The target is a core-binding (CB) domain-containing protein, or possibly one domain of it, from the oat crown rust fungus Puccinia coronata f. sp. avenae. The site lies mainly on the helices and loops near its N-terminus.

Target sequence: MNFQQIAAFLRNGTEEQTITAPDIRVLSGWSKSTLVSYNAAVKKFVTFKKESKEGCYRLPITTRNVYEFVTWAGWGEGNKGTNNILASSLTKYLHGLKAWHTFHNADYPHATAKRVKLMLKASGQQDA

Starting minibinder, 93 residues: NPPLFDVTLEDDGGIYTFIITNRENGETYTLVFTRDTQEAALRELQNILIELKDKVSDDDFMVLVAKIFVKMGDAEFDDDIAQRLNDAYDALQ

All structures and outcomes here are computed predictions that have not been checked by experiment.

The binder initially lays helix 2 across the site, with salt bridges to target R11, E16 and R25, while helix 3 meets target N2, F3 and Q4. Each step makes substitutions in the template, meaning the best binder so far.

In this binder, V63F with A66V is predicted to reduce binding. Both sit on helix 2, where V63 rests against target T20 and A21, and A66 against target F3. The larger side chains may fit poorly, but the variant cannot be placed reliably enough to tell. The template stays.

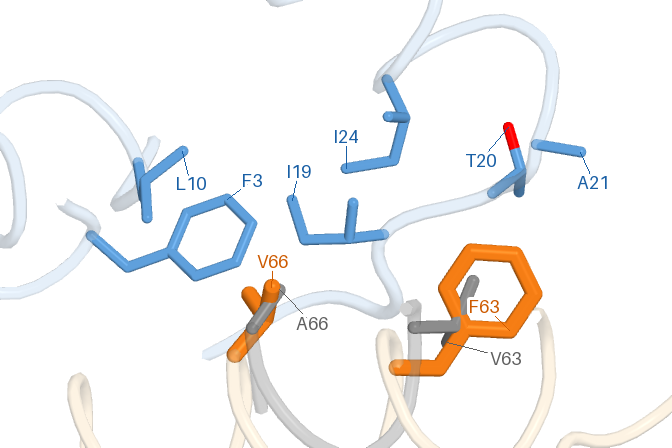
V63F and A66V near target F3, T20 and A21, with old side chains in gray, new ones in orange and target residues in blue. These views use one predicted model apiece and draw its polar contacts as dashes; some don't hold up in repeat predictions, and the text doesn't count them.

For the A66L and N86L variant, the modelled interface binds much worse, and the pair is dropped. N86 on helix 3 hydrogen bonds to target N2 and touches Q4. A leucine side chain cannot make that bond, which may contribute, although the uncertain binding geometry leaves either substitution suspect.

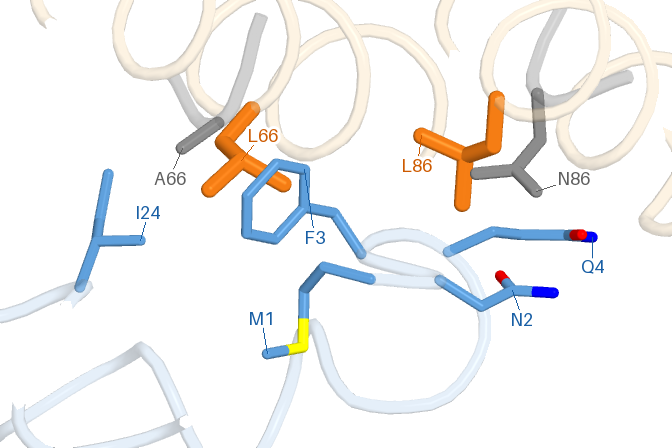
N86L and A66L, overlaid on the template's pose, near target N2, F3 and Q4.

The predicted change in binding for K71Q with E76H is a decrease. K71 on helix 2 forms a salt bridge with target E16, and E76 in the following loop forms one with target K50. Removing both charges plausibly weakens the attraction, though no dependable complex emerges to confirm it. Neither is kept.

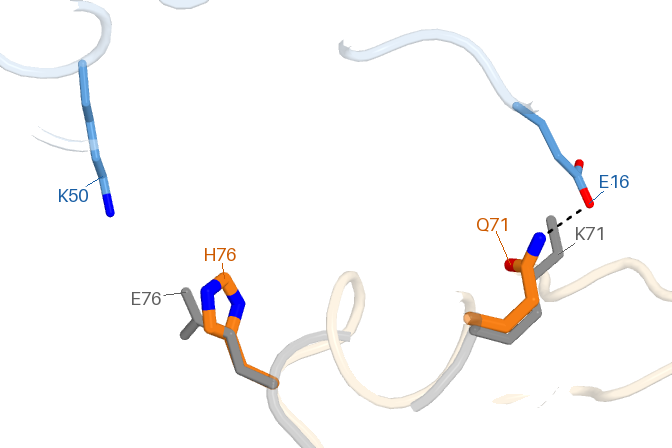
K71Q and E76H with target E16 and K50.

R43E with N86Q versus the template gives a large predicted advantage to the variant. Position 43 on helix 1 has no lasting target contact before or after. At 86, glutamine trades the hydrogen bond to target N2 for bonds to the backbone of M1, F3 and Q4, while touching N2 and Q4. Its extra methylene probably brings the amide within reach of that backbone. Although binder K71 now sits near the like charge of target R11, this becomes the template.

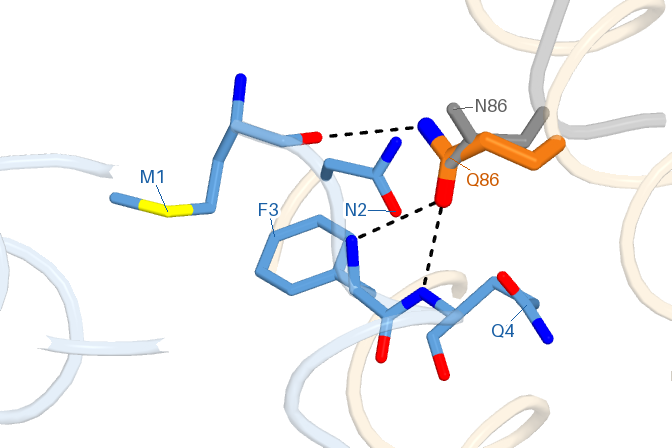
N86Q beside target M1, N2, F3 and Q4.

P3S with V70Q is expected to be a much worse binder. The binder's loop residue P3 loses its contact with target T18. On helix 2, V70 lies against target L10 and R11, whereas glutamine instead hydrogen bonds to the L10 backbone. Packing of binder M62 against target A21, and of binder D74 against target R11, also goes. The new bond apparently fails to repay the lost packing, and the template is unchanged.

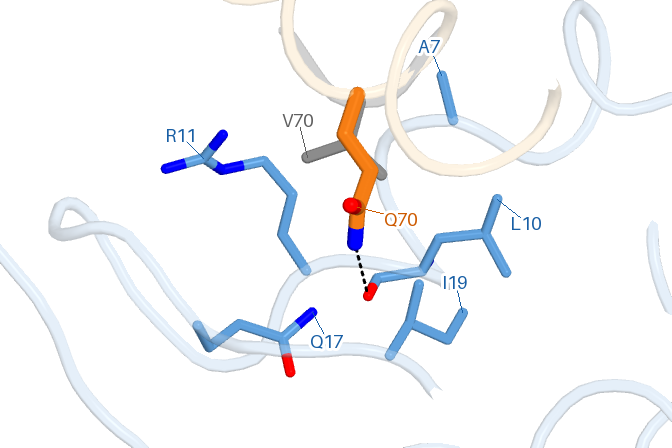
V70Q among target A7, L10, R11 and I19.

Next come G73E and D74M on helix 2, and the result is a tighter predicted binder than the template. Glutamate reaches target A7 and A8, where glycine made no stable contact. Methionine gives up the salt bridge to target R11 but still lies against it, and binder K71 is no longer close to that arginine. Longer side chains may cover the alanines and the arginine's aliphatic stem better. Both are carried forward.

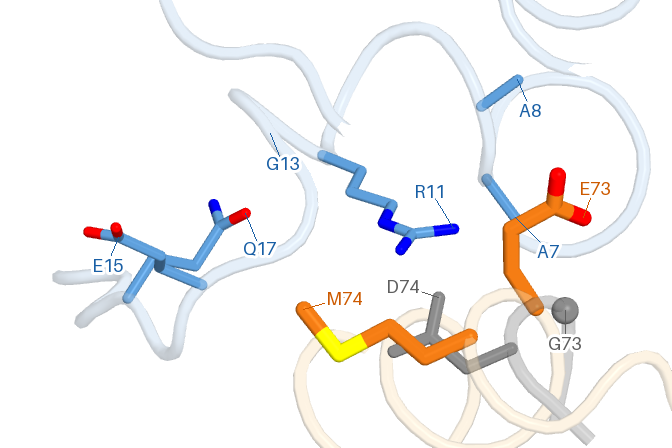
D74M and G73E near target A7, A8, R11 and E15.

In this template, K55E with Q86N sharply reduces predicted binding. Position 55 on helix 1 makes no persistent contact either way. The shorter asparagine at 86 still touches target Q4 but loses the backbone hydrogen bonds, supporting the idea that reach matters here. The template keeps K55 and Q86.

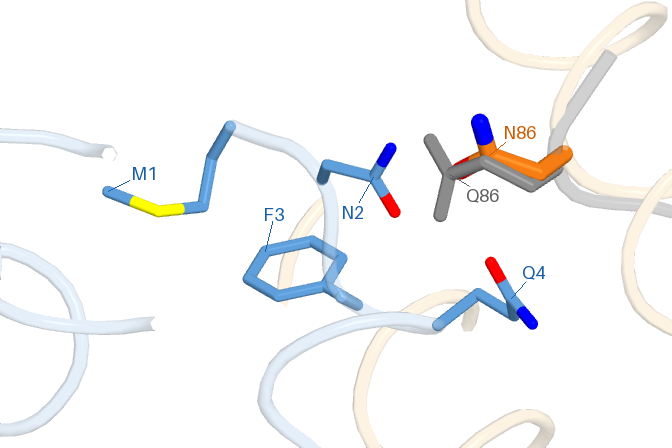
Q86N beside target M1, N2, F3 and Q4.

For E73I with Q86E, the computed interface binds far worse. Isoleucine retains the contacts with target A7 and A8. E86 still bonds to the backbone of target F3 and Q4 but not M1, and the salt bridge from binder E76 to target K50 disappears. Glutamate can accept hydrogen bonds but lacks glutamine's donor, a plausible reason for the decline. Both are discarded.

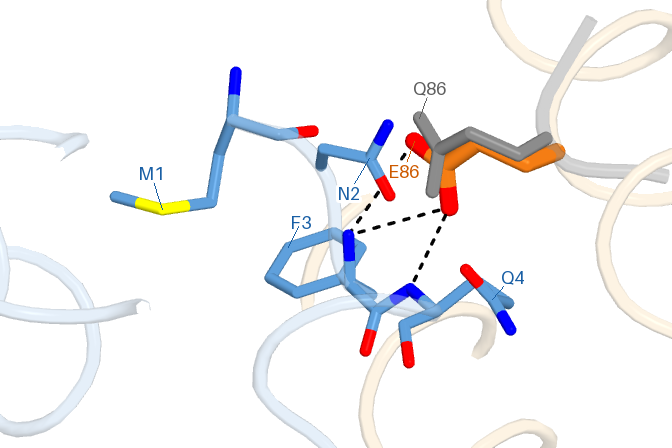
Q86E facing target M1 through Q4.

The predicted change for F18I, A66F, A82M and Q83S together is an increase in binding. Where A66 touched only target F3, phenylalanine reaches a hydrophobic pocket of F3, L10, I19, I24 and F103. On helix 3, S83 settles against target Q4, which Q83 only grazed, and M82 just brushes target Q4 and A7. Binder position 18, on strand 2, has no steady contact. Binder K67 gains contact with target I19, while the links from P3 to target T18 and E76 to target K50 are lost. Filling the pocket is the likeliest explanation, though this step does not isolate it. All four enter the template.

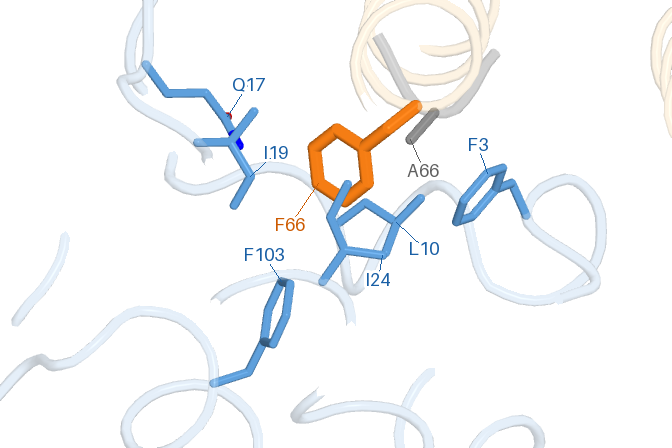
A66F among target F3, L10, I19, I24 and F103.

V65L with F66L versus the template leaves the template far ahead in predicted binding. Position 65 on helix 2 touches target F3 either way. L66 keeps target F3, L10 and I19 and adds L27, but loses I24 and F103, suggesting that leucine fills the pocket less well. Despite some new contacts elsewhere, binder S83 and Q86 also stop resting against target Q4.

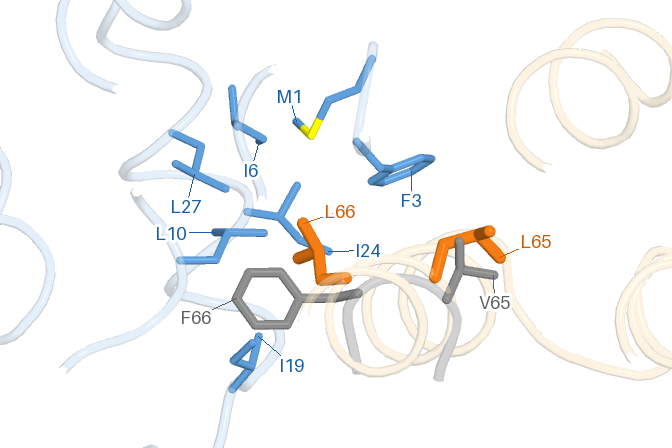
F66L and V65L near target F3, L10, I19, I24 and L27.

V63F with F66L is predicted to be a much worse binder and is set aside. F63 adds contacts with target I19 and I24, but L66 again misses target I24 and F103. Binder D59 loses its salt bridge to target R25, and both D59 and M62 come away from target A21. The bulk at 63 may be lifting that end of helix 2.

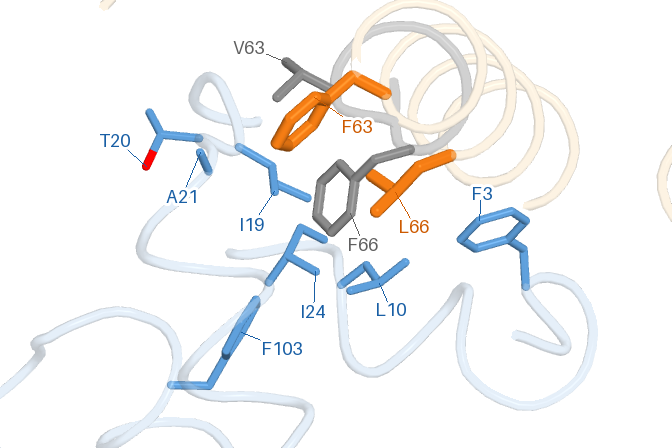
F66L and V63F with target F3, I19, A21, I24 and F103.

With F66K and K71V under evaluation, the result is a far looser predicted binder, so the template stands. Lysine would bring a charge into the hydrophobic pocket, and valine cannot keep the hydrogen bond that K71 now makes to the backbone of target E15. Both explanations are inferences, since the variant's placement is unresolved.

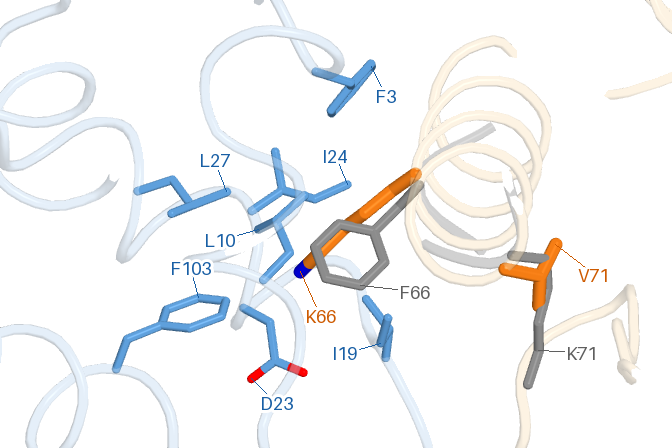
F66K and K71V, shown with target F3, L10, I19, I24 and F103.

In this binder, D59E with E73K is expected to reduce binding greatly, and neither is retained. D59 on helix 2 touches target A21 and pairs with R25, a geometry that a longer acid may disturb. E73 by now also lies against target R11, which could repel a lysine. There is no trustworthy pose to separate these possibilities.

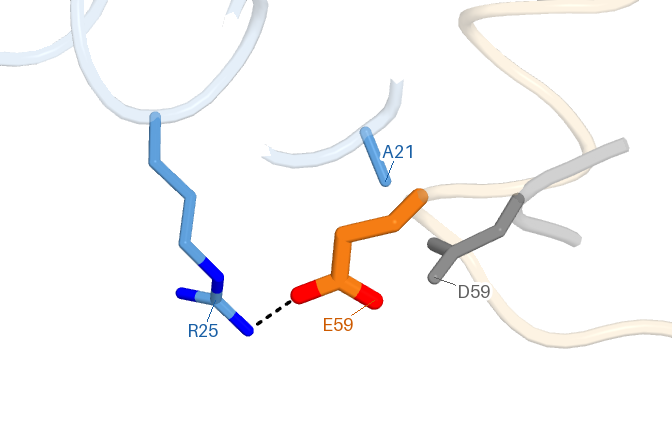
D59E beside target A21 and R25.

For the F66Y and Y89G variant, the modelled interface binds much worse. Tyrosine would put a hydroxyl into the nonpolar pocket, while glycine removes the ring that meets target F3 and may destabilize helix 3. The variant finds no clear docking position, so the cause stays open. The template is kept.

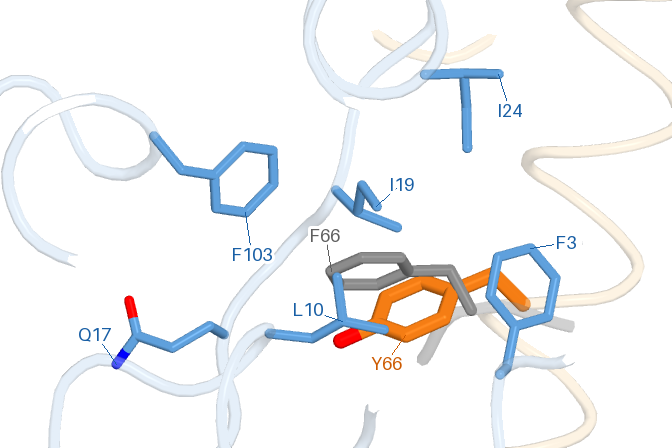
F66Y among target F3, L10, I19, I24 and F103.

The computed change in binding for F66I with F69Y is a large decrease. Beta-branched isoleucine lacks phenylalanine's reach, and tyrosine adds polarity where F69, on helix 2, meets target F3 and Q4. Either could matter, but the new contacts cannot be read with confidence. Neither goes forward.

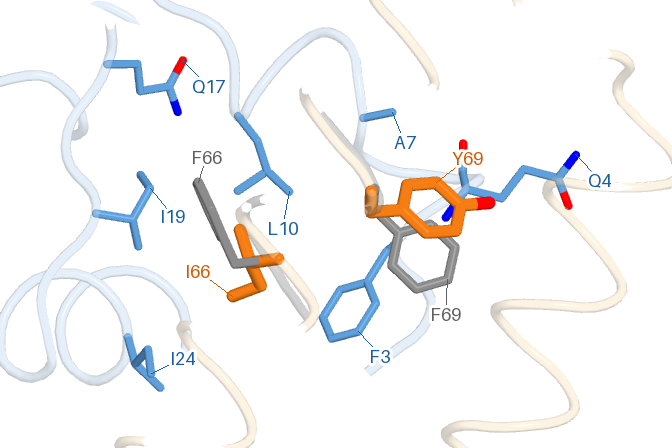
F66I and F69Y near target F3, Q4, L10 and I19.

F66A with M74D versus the template gives a large predicted advantage to the template. Alanine touches only target F3, vacating the rest of the pocket. Aspartate restores the salt bridge to target R11, but binder K71 is again near that positive charge, and some packing against target A8 and Q4 is lost. The recovered salt bridge seems a poor trade for the nonpolar contact.

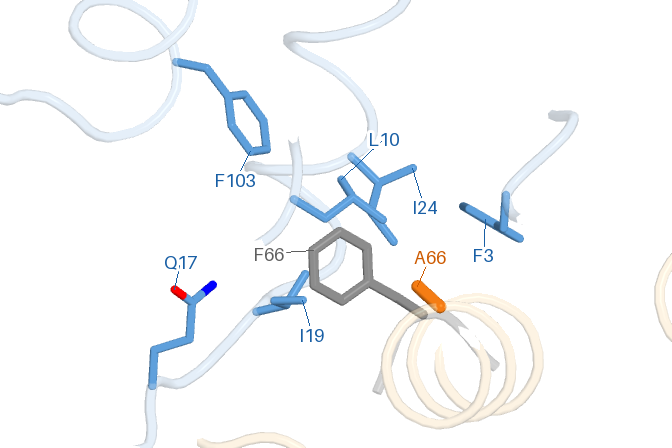
F66A with target F3, L10, I19, I24 and F103.

M62F, K67L, D79Q and Y89W together make a much worse predicted binder. On helix 2, F62 exchanges target A21 for M1, and L67 touches target T18 instead of I19. On helix 3, Q79 hydrogen bonds to target Q4, and W89 to the backbone of target M1. However, binder V63 leaves target T20 and A21, and F66 loses target I24. A shift in how helix 2 sits may outweigh the added bonds, and all four are dropped.

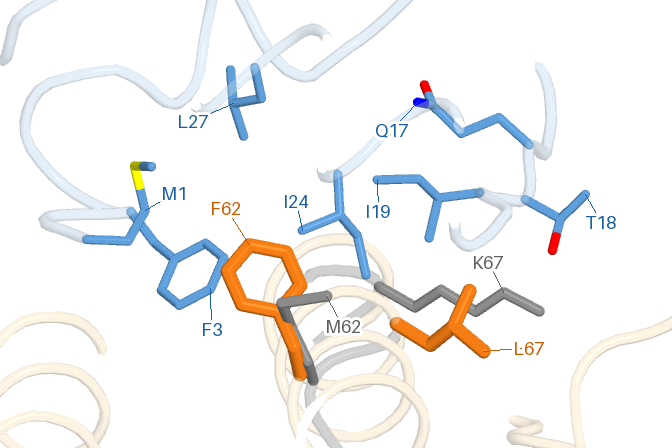
M62F and K67L near target M1, F3, T18, I19 and I24.

The step combining D59I, M62W, F69D and M74E yields a far looser predicted binder than the template. It removes the acid paired with target R25, enlarges the side chain facing target F3, A21 and I24, puts a charge beside F3, and replaces the methionine next to target E15 with a like charge. With no reliable arrangement for the complex, the loss cannot be assigned to any one of them.

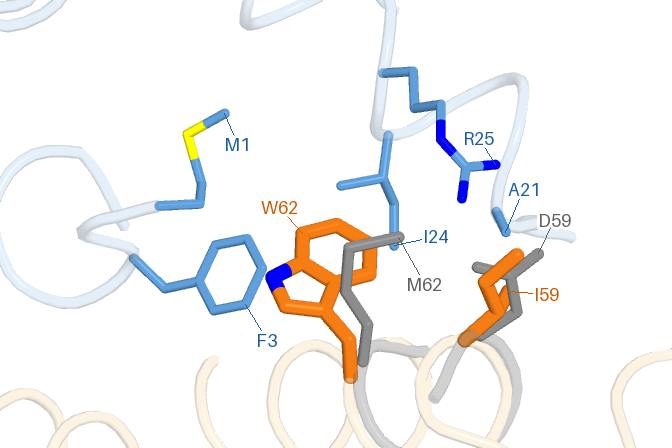
M62W and D59I, overlaid on the template's pose, near target F3, A21, I24 and R25.

The best design overall carries F18I, R43E, A66F, G73E, D74M, A82M, Q83S and N86Q. It has a confidently modelled interface and is predicted to bind far better than the start.

Final sequence: NPPLFDVTLEDDGGIYTIIITNRENGETYTLVFTRDTQEAALEELQNILIELKDKVSDDDFMVLVFKIFVKMEMAEFDDDIMSRLQDAYDALQ

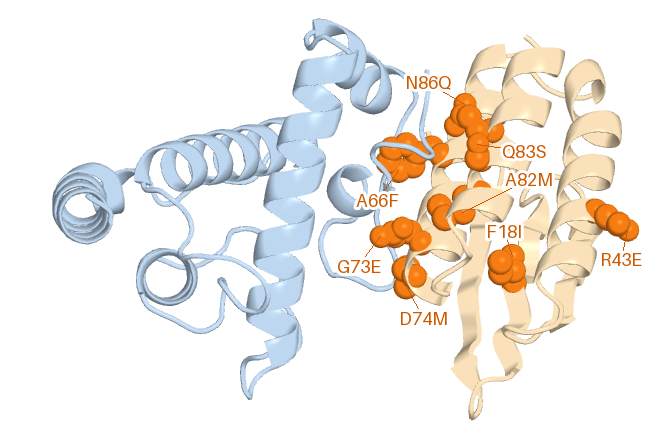
The final complex, with the target in pale blue, the binder in pale orange and side chains that differ from the start as orange spheres.

Against this target, the predictions favor phenylalanine at binder position 66, filling the pocket of target F3, L10, I19, I24 and F103, and glutamine at 86, with the length and amide to bond to the target's N-terminal backbone. Binder M62, V65, F69 and Y89 surround target F3 with hydrophobic surface, while compact valines at 63 and 70 meet target T20, A21 and L10. At the edges, they favor aspartate at 59 opposite target R25, the long side chains of E73 and M74 over target A7, A8, R11 and E15, and serine at 83 beside target Q4.

Because the substitutions always come in groups, these individual preferences are inferences. With that caveat, the predictions argue against smaller, branched or polar replacements for F66, against shortening Q86 or removing its amide, against a polar residue at 70, and against added bulk at 62 or 63 that could unseat helix 2.